# Editing a minibinder against a Sigma-70 family sigma factor

The starting design is a 69-residue, three-helix minibinder that lies against a mostly helical site on a Sigma-70 family RNA polymerase sigma factor from Bacillota.

Target sequence, possibly a single domain: MSLGSCSRTSAGKATHKTGATYMLWMYMAMLETAEQKDKIAYIYENYAGMMYHVAIGVVGEHYLAEDAVHETFLRLIRIIDEVEIDDAKKLKRFLVLLTHSKAVDAVRKLNKMKPTSDDELANHPTTENGPEDVALNAIAF

Starting binder: MSRILRYLISIFNYVKENGEFTEEQLEFVQRLMYRTFRRHPHSPEDERVFEELMRRFRELIAERRAAAQ

Predicted complex (target, then binder):
């Protein structure tokens, strides 16, 4: 809920997701110049809701859509000097394409992790320590 | 695992894979990660994962400091 689509329409409604606000500060901290920080903040404040809408149309699931938007911002950080914000139509088109790409990547990643056979679904053993073990494996970076 | 923690891990992987961050930037990002994580209640498992993430972040900073010598 960090990028909550409802929160962008309610100025001063402080109940919108505070985690989304902190993510902008994280993104800005990963940039060097004030110009870069202003650019990413502009995109975040004005387009994150549209980007979520694009992502949900691809993945059909709220948290995967938020993940795709997050990955889109990481990509924007990497290429921020190449991003131009003066032409709103051009910027919107670019953000739609980039977000769609990240949403497709999220679906591909999810499909790779799913069981690949009906036999696995029918006889899939349940692990009792899965969440903690999965988290520790993720840290193995 | 909470979504916030997943995003902090994602950011760690990004800065690890992209060696263009100064030590000062990495230290600032780490401090913001700590503040971001603290703003939300988390399970004991998530707290263990976060503590390990911070340990690895300190290792990354030390590695970058040594490489810049």

Binder helix 1 meets the target's acidic Glu66 and Asp67, its His70, and a nonpolar surface around its Met26, Met30 and Leu74. Helix 2 rests on target Tyr22, Met26 and Ala29, while helix 3 reaches target Glu132, Ile139 and Phe141.

All structures here are modeled, so every effect on binding is a prediction, not a measurement. Each step edits the baseline, meaning the best binder so far.

## Step 1: Val49 to Ala

Val49, in helix 3, rests against target Ile139. Shortening it to Ala brings no appreciable change in predicted binding, and the baseline stays. Ala49 has no lasting contact, and binder Arg56 also stops packing against target Ile139, which suggests that this packing contributes little.

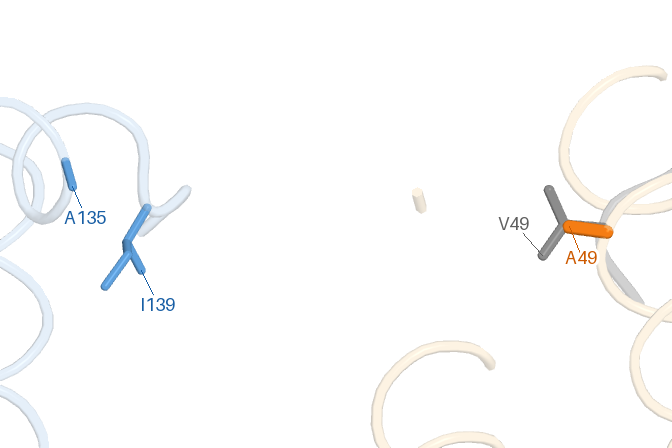
Val49 (gray) to Ala (orange), with target Ala135 and Ile139 (blue). Each close-up shows one of several predicted models, with close polar atoms joined by dashes; the description keeps to bonds found in a majority of the models.

## Step 2: Arg3 to Asn, Val29 to Ile

Arg3, in helix 1, lies against target Tyr63 and forms a salt bridge with target Glu66. Val29, in helix 2, touches target Ala29. The computed verdict on the pair is a large loss, and both edits are dropped. The variant cannot be placed reliably. Neutral Asn cannot form the salt bridge, but either edit could be responsible.

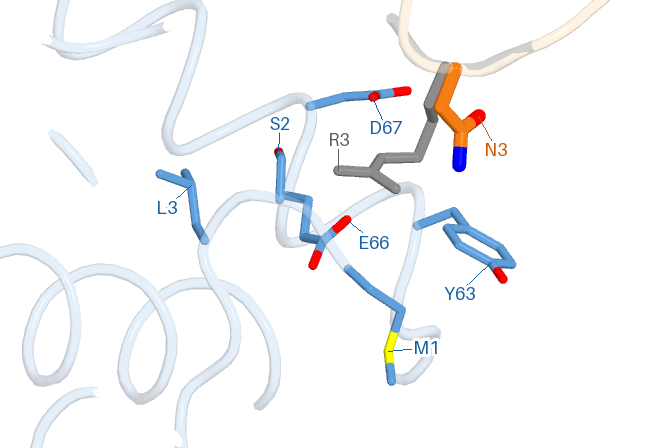
Arg3 to Asn, overlaid on the baseline pose near target Tyr63, Glu66 and Asp67.

## Step 3: Arg3 to Lys

Arg3 alone changes, keeping a positive charge beside target Tyr63 and Glu66. The Lys variant's predicted affinity sinks far below the baseline, so Arg stays. No dependable pose emerges. Charge alone seems insufficient, and Arg's reach or flat guanidinium group may matter.

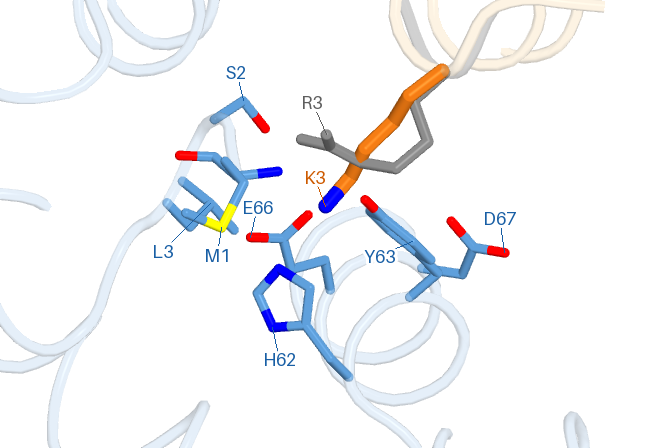
Arg3 to Lys, overlaid on the baseline pose near target Tyr63, Glu66 and Asp67.

## Step 4: Ile11 to Leu, Tyr14 to Thr, Phe28 to Tyr

In helix 1, Ile11 sits among target Met26, Met30 and His70, and Tyr14 covers target Met30, Leu74, Ile77 and Arg78. Phe28, in helix 2, touches target Ala29. With these edits made, the baseline is expected to be much the better binder, and it stays. The variant's placement is uncertain. Small Thr could leave the nonpolar patch uncovered, though the edits cannot be separated.

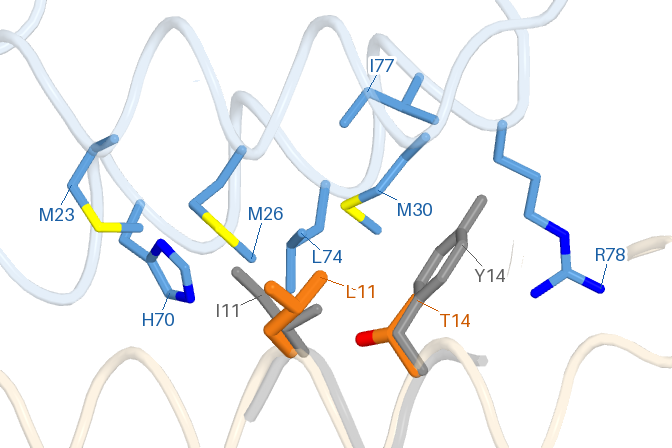
Ile11 to Leu and Tyr14 to Thr, overlaid on the baseline pose with target Met26, Met30, His70 and Leu74.

## Step 5: Met1 to Leu, Asn13 to Asp, Glu52 to Asp

The binder's Met1 grazes target Ala135, Asn13 in helix 1 has no regular partner, and Glu52 in helix 3 leans on target Ile139. What the edits produce is much weaker predicted binding, and none is kept. With no trustworthy pose, contacts cannot explain the loss.

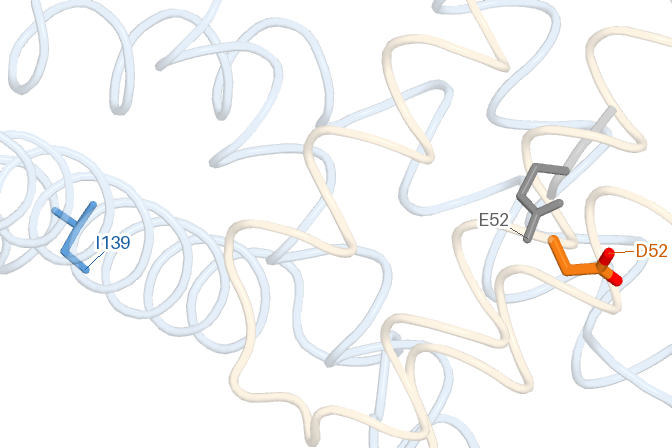
Glu52 to Asp, with target Ile139.

## Step 6: Leu32 to Ile

Leu32, in helix 2, presses against target Met26. Ile in its place gives a far worse binder in the model, and is discarded. Ile32 still touches that methionine, so the contacts offer no explanation. Its branching near the backbone may suit the helix or the local packing less well.

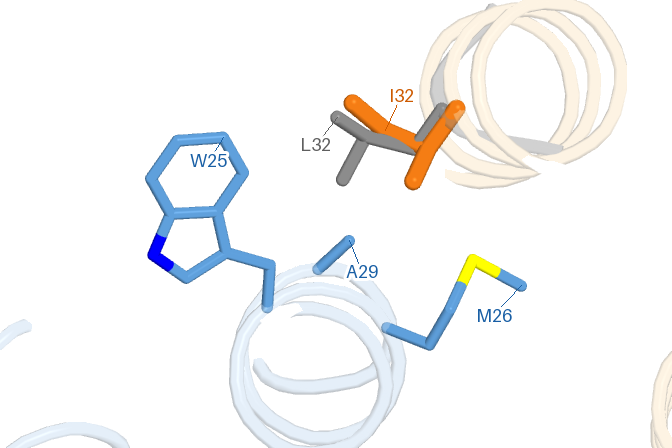
Leu32 to Ile, with target Trp25, Met26 and Ala29.

## Step 7: Tyr14 to Phe, Gln25 to Arg

Tyr14 covers its nonpolar patch and hydrogen-bonds to the backbone of target Arg78. Gln25, in helix 2, only brushes target Ala29 through Glu32. The predicted verdict is a gain, and both edits enter the baseline.

Phe14 keeps the packing without the hydrogen bond. Arg25 bonds to the backbone of target Met30 and forms a salt bridge with target Glu32, while binder Asn13 picks up target Ala140 and Phe141. The new charge pair is a plausible contributor, but neither edit is tested alone.

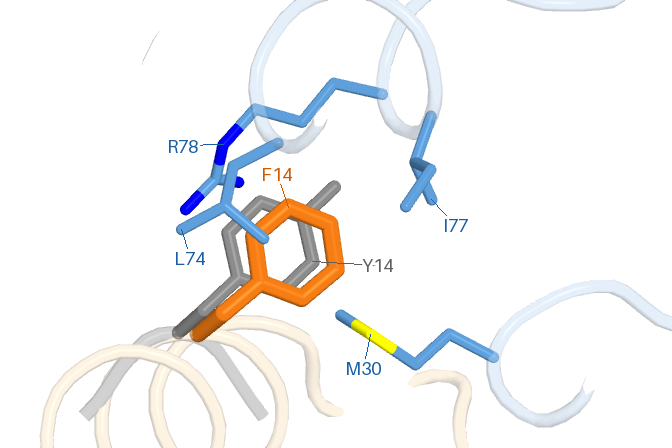
Tyr14 to Phe, with target Met30, Leu74, Ile77 and Arg78.

## Step 8: Phe14 to Trp

Phe14 lies on target Met30, Leu74, Ile77 and Arg78. The Trp variant's computed affinity stays roughly level with the baseline, which keeps Phe. Trp14 meets the same residues, while contacts elsewhere come and go. The patch appears to accept a larger ring without rewarding it.

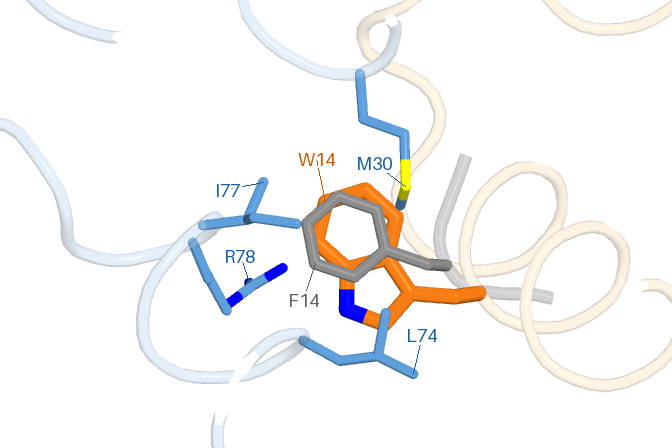
Phe14 to Trp, with target Met30, Leu74, Ile77 and Arg78.

## Step 9: Tyr7 to His, Phe14 to Tyr, Phe28 to Leu

Tyr7, in helix 1, touches target Met23, Asp67 and His70, with hydrogen bonds to target Glu66 and Asp67. Phe14 covers the patch around target Leu74, and Phe28 meets target Ala29. With these edits in place, the baseline is predicted to be outperformed, so all three carry forward.

His7 sits against target Glu66 and His70 and still bonds to target Asp67. Tyr14 and Leu28 keep broadly the old partners, and binder Ile9 and Phe12 gain target Ala138 and Ile139, respectively. Smaller side chains may let the helices settle differently, but the credit belongs to the set.

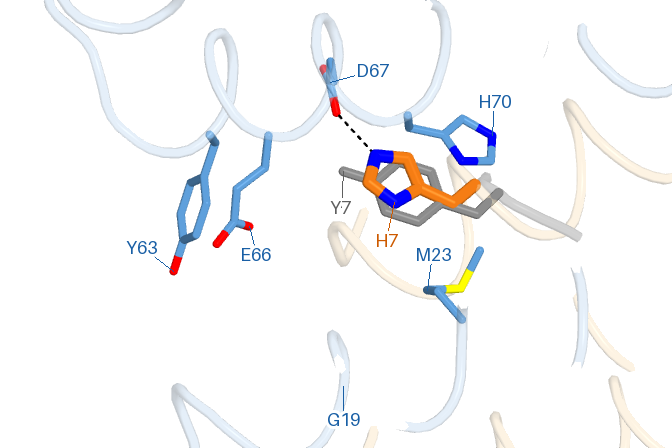
Tyr7 to His, with target Met23, Glu66, Asp67 and His70.

## Step 10: Ser10 to Trp

Ser10, in helix 1, hydrogen-bonds to target His70. Trp here produces weaker modeled binding, so Ser stays. The ring spreads over target Asp67, His70 and Glu71, but the hydrogen bond goes, and binder Ile9 and Phe12 lose contacts near the target's C-terminus. Bulk at this polar spot may displace the helix.

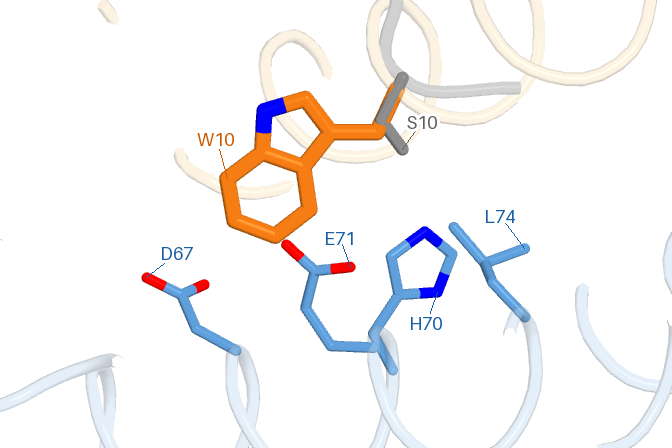
Ser10 to Trp, with target Asp67, His70, Glu71 and Leu74.

## Step 11: Leu8 to Phe, Glu45 to Asp

Leu8, in helix 1, skims target Met26, and Glu45, in helix 3, lies against target Glu132. The two edits together leave predicted binding essentially unchanged, and neither is kept. Phe8 now rests on the methionine, while Asp45 puts negative charge close to the glutamate. These effects may cancel, or both may be small.

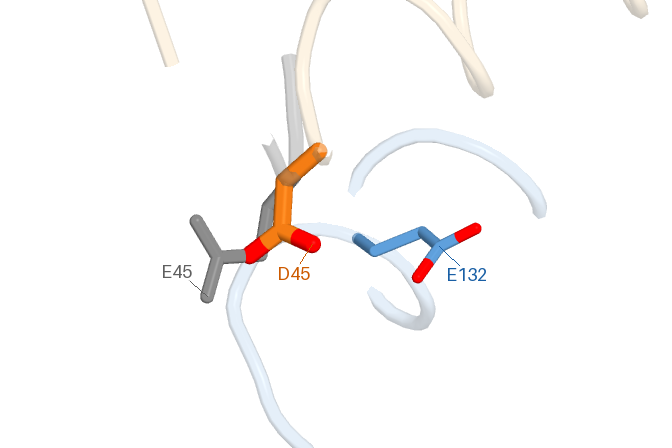
Glu45 to Asp, with target Glu132.

## Step 12: Ile11 to Trp

Ile11 nestles among target Met26, Met30 and His70. The modeled verdict on Trp is a large loss, and Ile remains. Trp11 additionally reaches target Tyr22, Met23 and Tyr27, while binder Arg39 stops packing against target Tyr22. Touching more residues need not mean fitting better, and the ring is probably too large for the space.

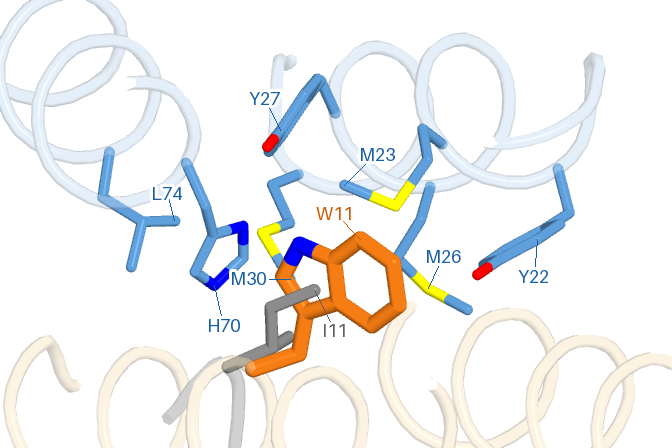
Ile11 to Trp, with target Tyr22, Met23, Met26, Tyr27, Met30 and His70.

## Step 13: Glu45 to Leu, Arg56 to Ile

Glu45 touches target Glu132. Further along helix 3, Arg56 lies on target Ile139 and Phe141 and bonds to the former's backbone. This variant's predicted affinity falls below the baseline, which stands. Leu45 adds target Pro131, but Ile56 keeps only target Phe141, and binder Phe12 and Lys16 lose nearby contacts. Ile's side chain cannot donate a hydrogen bond, which may loosen the target's C-terminus, although Leu45 could also contribute.

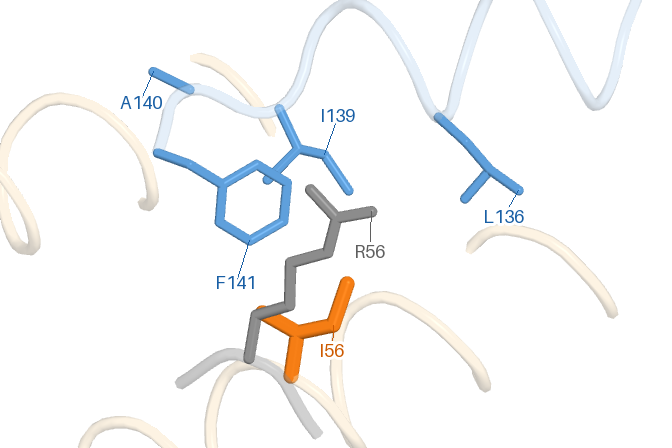
Arg56 to Ile, with target Leu136, Ile139, Ala140 and Phe141.

## Step 14: His7 to Tyr, Arg48 to Glu, Arg56 to Lys

His7 bonds to target Asp67. In helix 3, Arg48 forms a salt bridge with target Glu132, and Arg56 holds target Ile139 and Phe141. If these edits go in, the baseline is expected to remain the better binder, so they are dropped.

Tyr7 regains its original contacts, Glu48 has no stable partner, and Lys56 retains only target Phe141. Losing the arginines' salt bridge and backbone bond is a likely cause, though no edit is isolated.

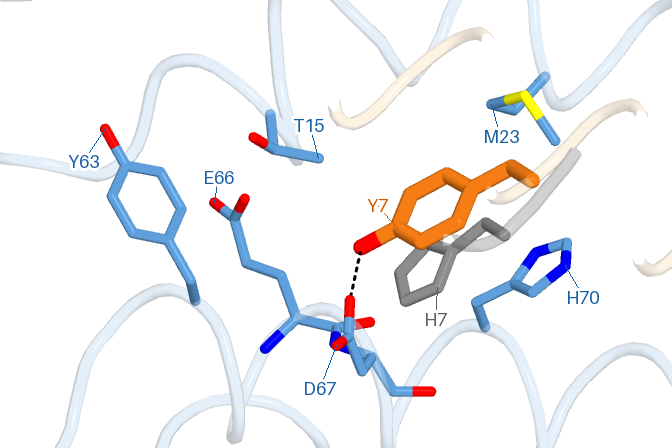
His7 to Tyr, with target Met23, Glu66, Asp67 and His70.

## Step 15: Leu32 to Gln

Leu32 rests on target Met26. What Gln produces here is tighter predicted binding, and it joins the baseline. Gln32 spans target Trp25, Met26 and Ala29. Binder His7 gains target Met23, binder Leu8 gains target Met26, and binder Arg25 pairs again with target Glu32, while some contacts near the target's C-terminus lapse. Longer and unbranched near the backbone, Gln may follow this surface better than Leu or Ile.

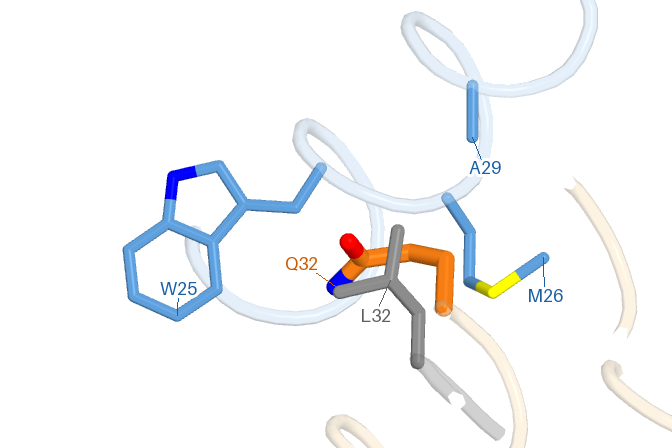
Leu32 to Gln, with target Trp25, Met26 and Ala29.

## Step 16: Asn13 to Arg, Phe21 to Tyr

Asn13 lightly touches target Ala138 and Ile139, and Phe21, in the loop after helix 1, sits on target Met30. The pair makes no real difference to computed binding, and the baseline stays. Arg13 remains peripheral, while Tyr21 keeps its packing and adds a bond to that methionine's backbone. The bond may merely replace one to water.

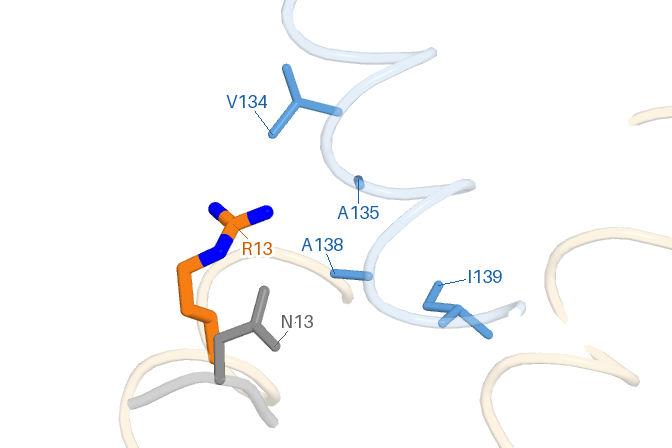
Asn13 to Arg, with target Val134, Ala135, Ala138 and Ile139.

## Step 17: Ile11 to Phe, Phe12 to Glu, Arg39 to Met

Ile11 meets target Met26, Met30 and His70, its neighbor Phe12 touches target Ile139, and Arg39 in helix 2 lies on target Tyr22. The predicted verdict is a loss, and none of the edits is kept.

The binder shifts. Phe11 reaches further across the target, Glu12 makes no lasting contact, and Met39 stays on the tyrosine. Crowding at position 11 and lost nonpolar packing at position 12 are both plausible causes.

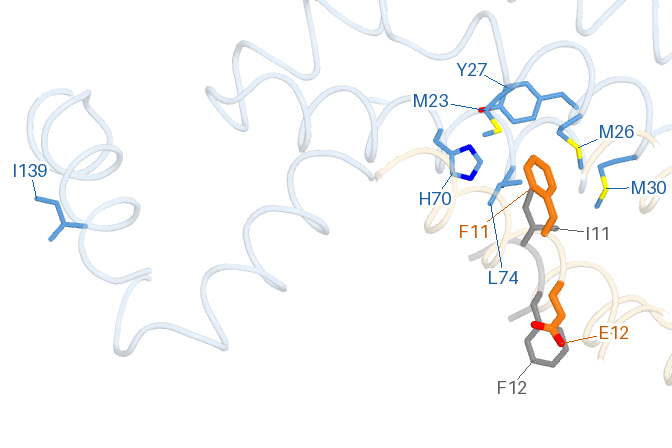
Ile11 to Phe and Phe12 to Glu, with target Met26, Met30, His70 and Ile139.

## The resulting design

The best design overall is the one from step 15: MSRILRHLISIFNYVKENGEFTEERLELVQRQMYRTFRRHPHSPEDERVFEELMRRFRELIAERRAAAQ

It differs from the start by Tyr7 to His, Gln25 to Arg, Phe28 to Leu and Leu32 to Gln. It is predicted to bind far better than the starting design, and its interface is modeled with confidence.

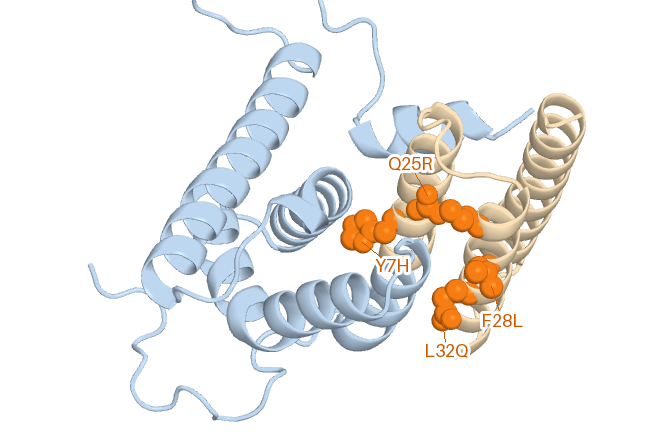
The final complex, with the target pale blue, the binder pale orange and the side chains that differ from the start as orange spheres.

## What this target wants from a binder

The predictions favor a close fit over target Met26, Met30 and Leu74, with compact Ile at binder position 11 and an aromatic ring at 14, where Tyr, Phe and Trp all appear acceptable. At binder position 32 they favor Gln over Leu, and Leu strongly over Ile.

Around this center, they favor polar partners for polar groups. Binder Arg6 and His7 meet target Asp67, small Ser10 bonds to target His70 and Glu71, and Arg25 pairs with target Glu32. Binder Phe12 and Arg56 hold the region around target Ile139. Support for positions 7, 12, 25 and 56 comes from combined edits, and Arg6 is never varied. Arg3 seems worth keeping because even Lys fares badly in the starting design, although it has no steady contact in the final model.

The predictions disfavor Trp at binder positions 10 and 11 and, less certainly, replacing the helix 3 arginines. Extra contacts alone are a poor guide, since the bulky edits at 10 and 11 touch more of the target yet are predicted to bind it less well.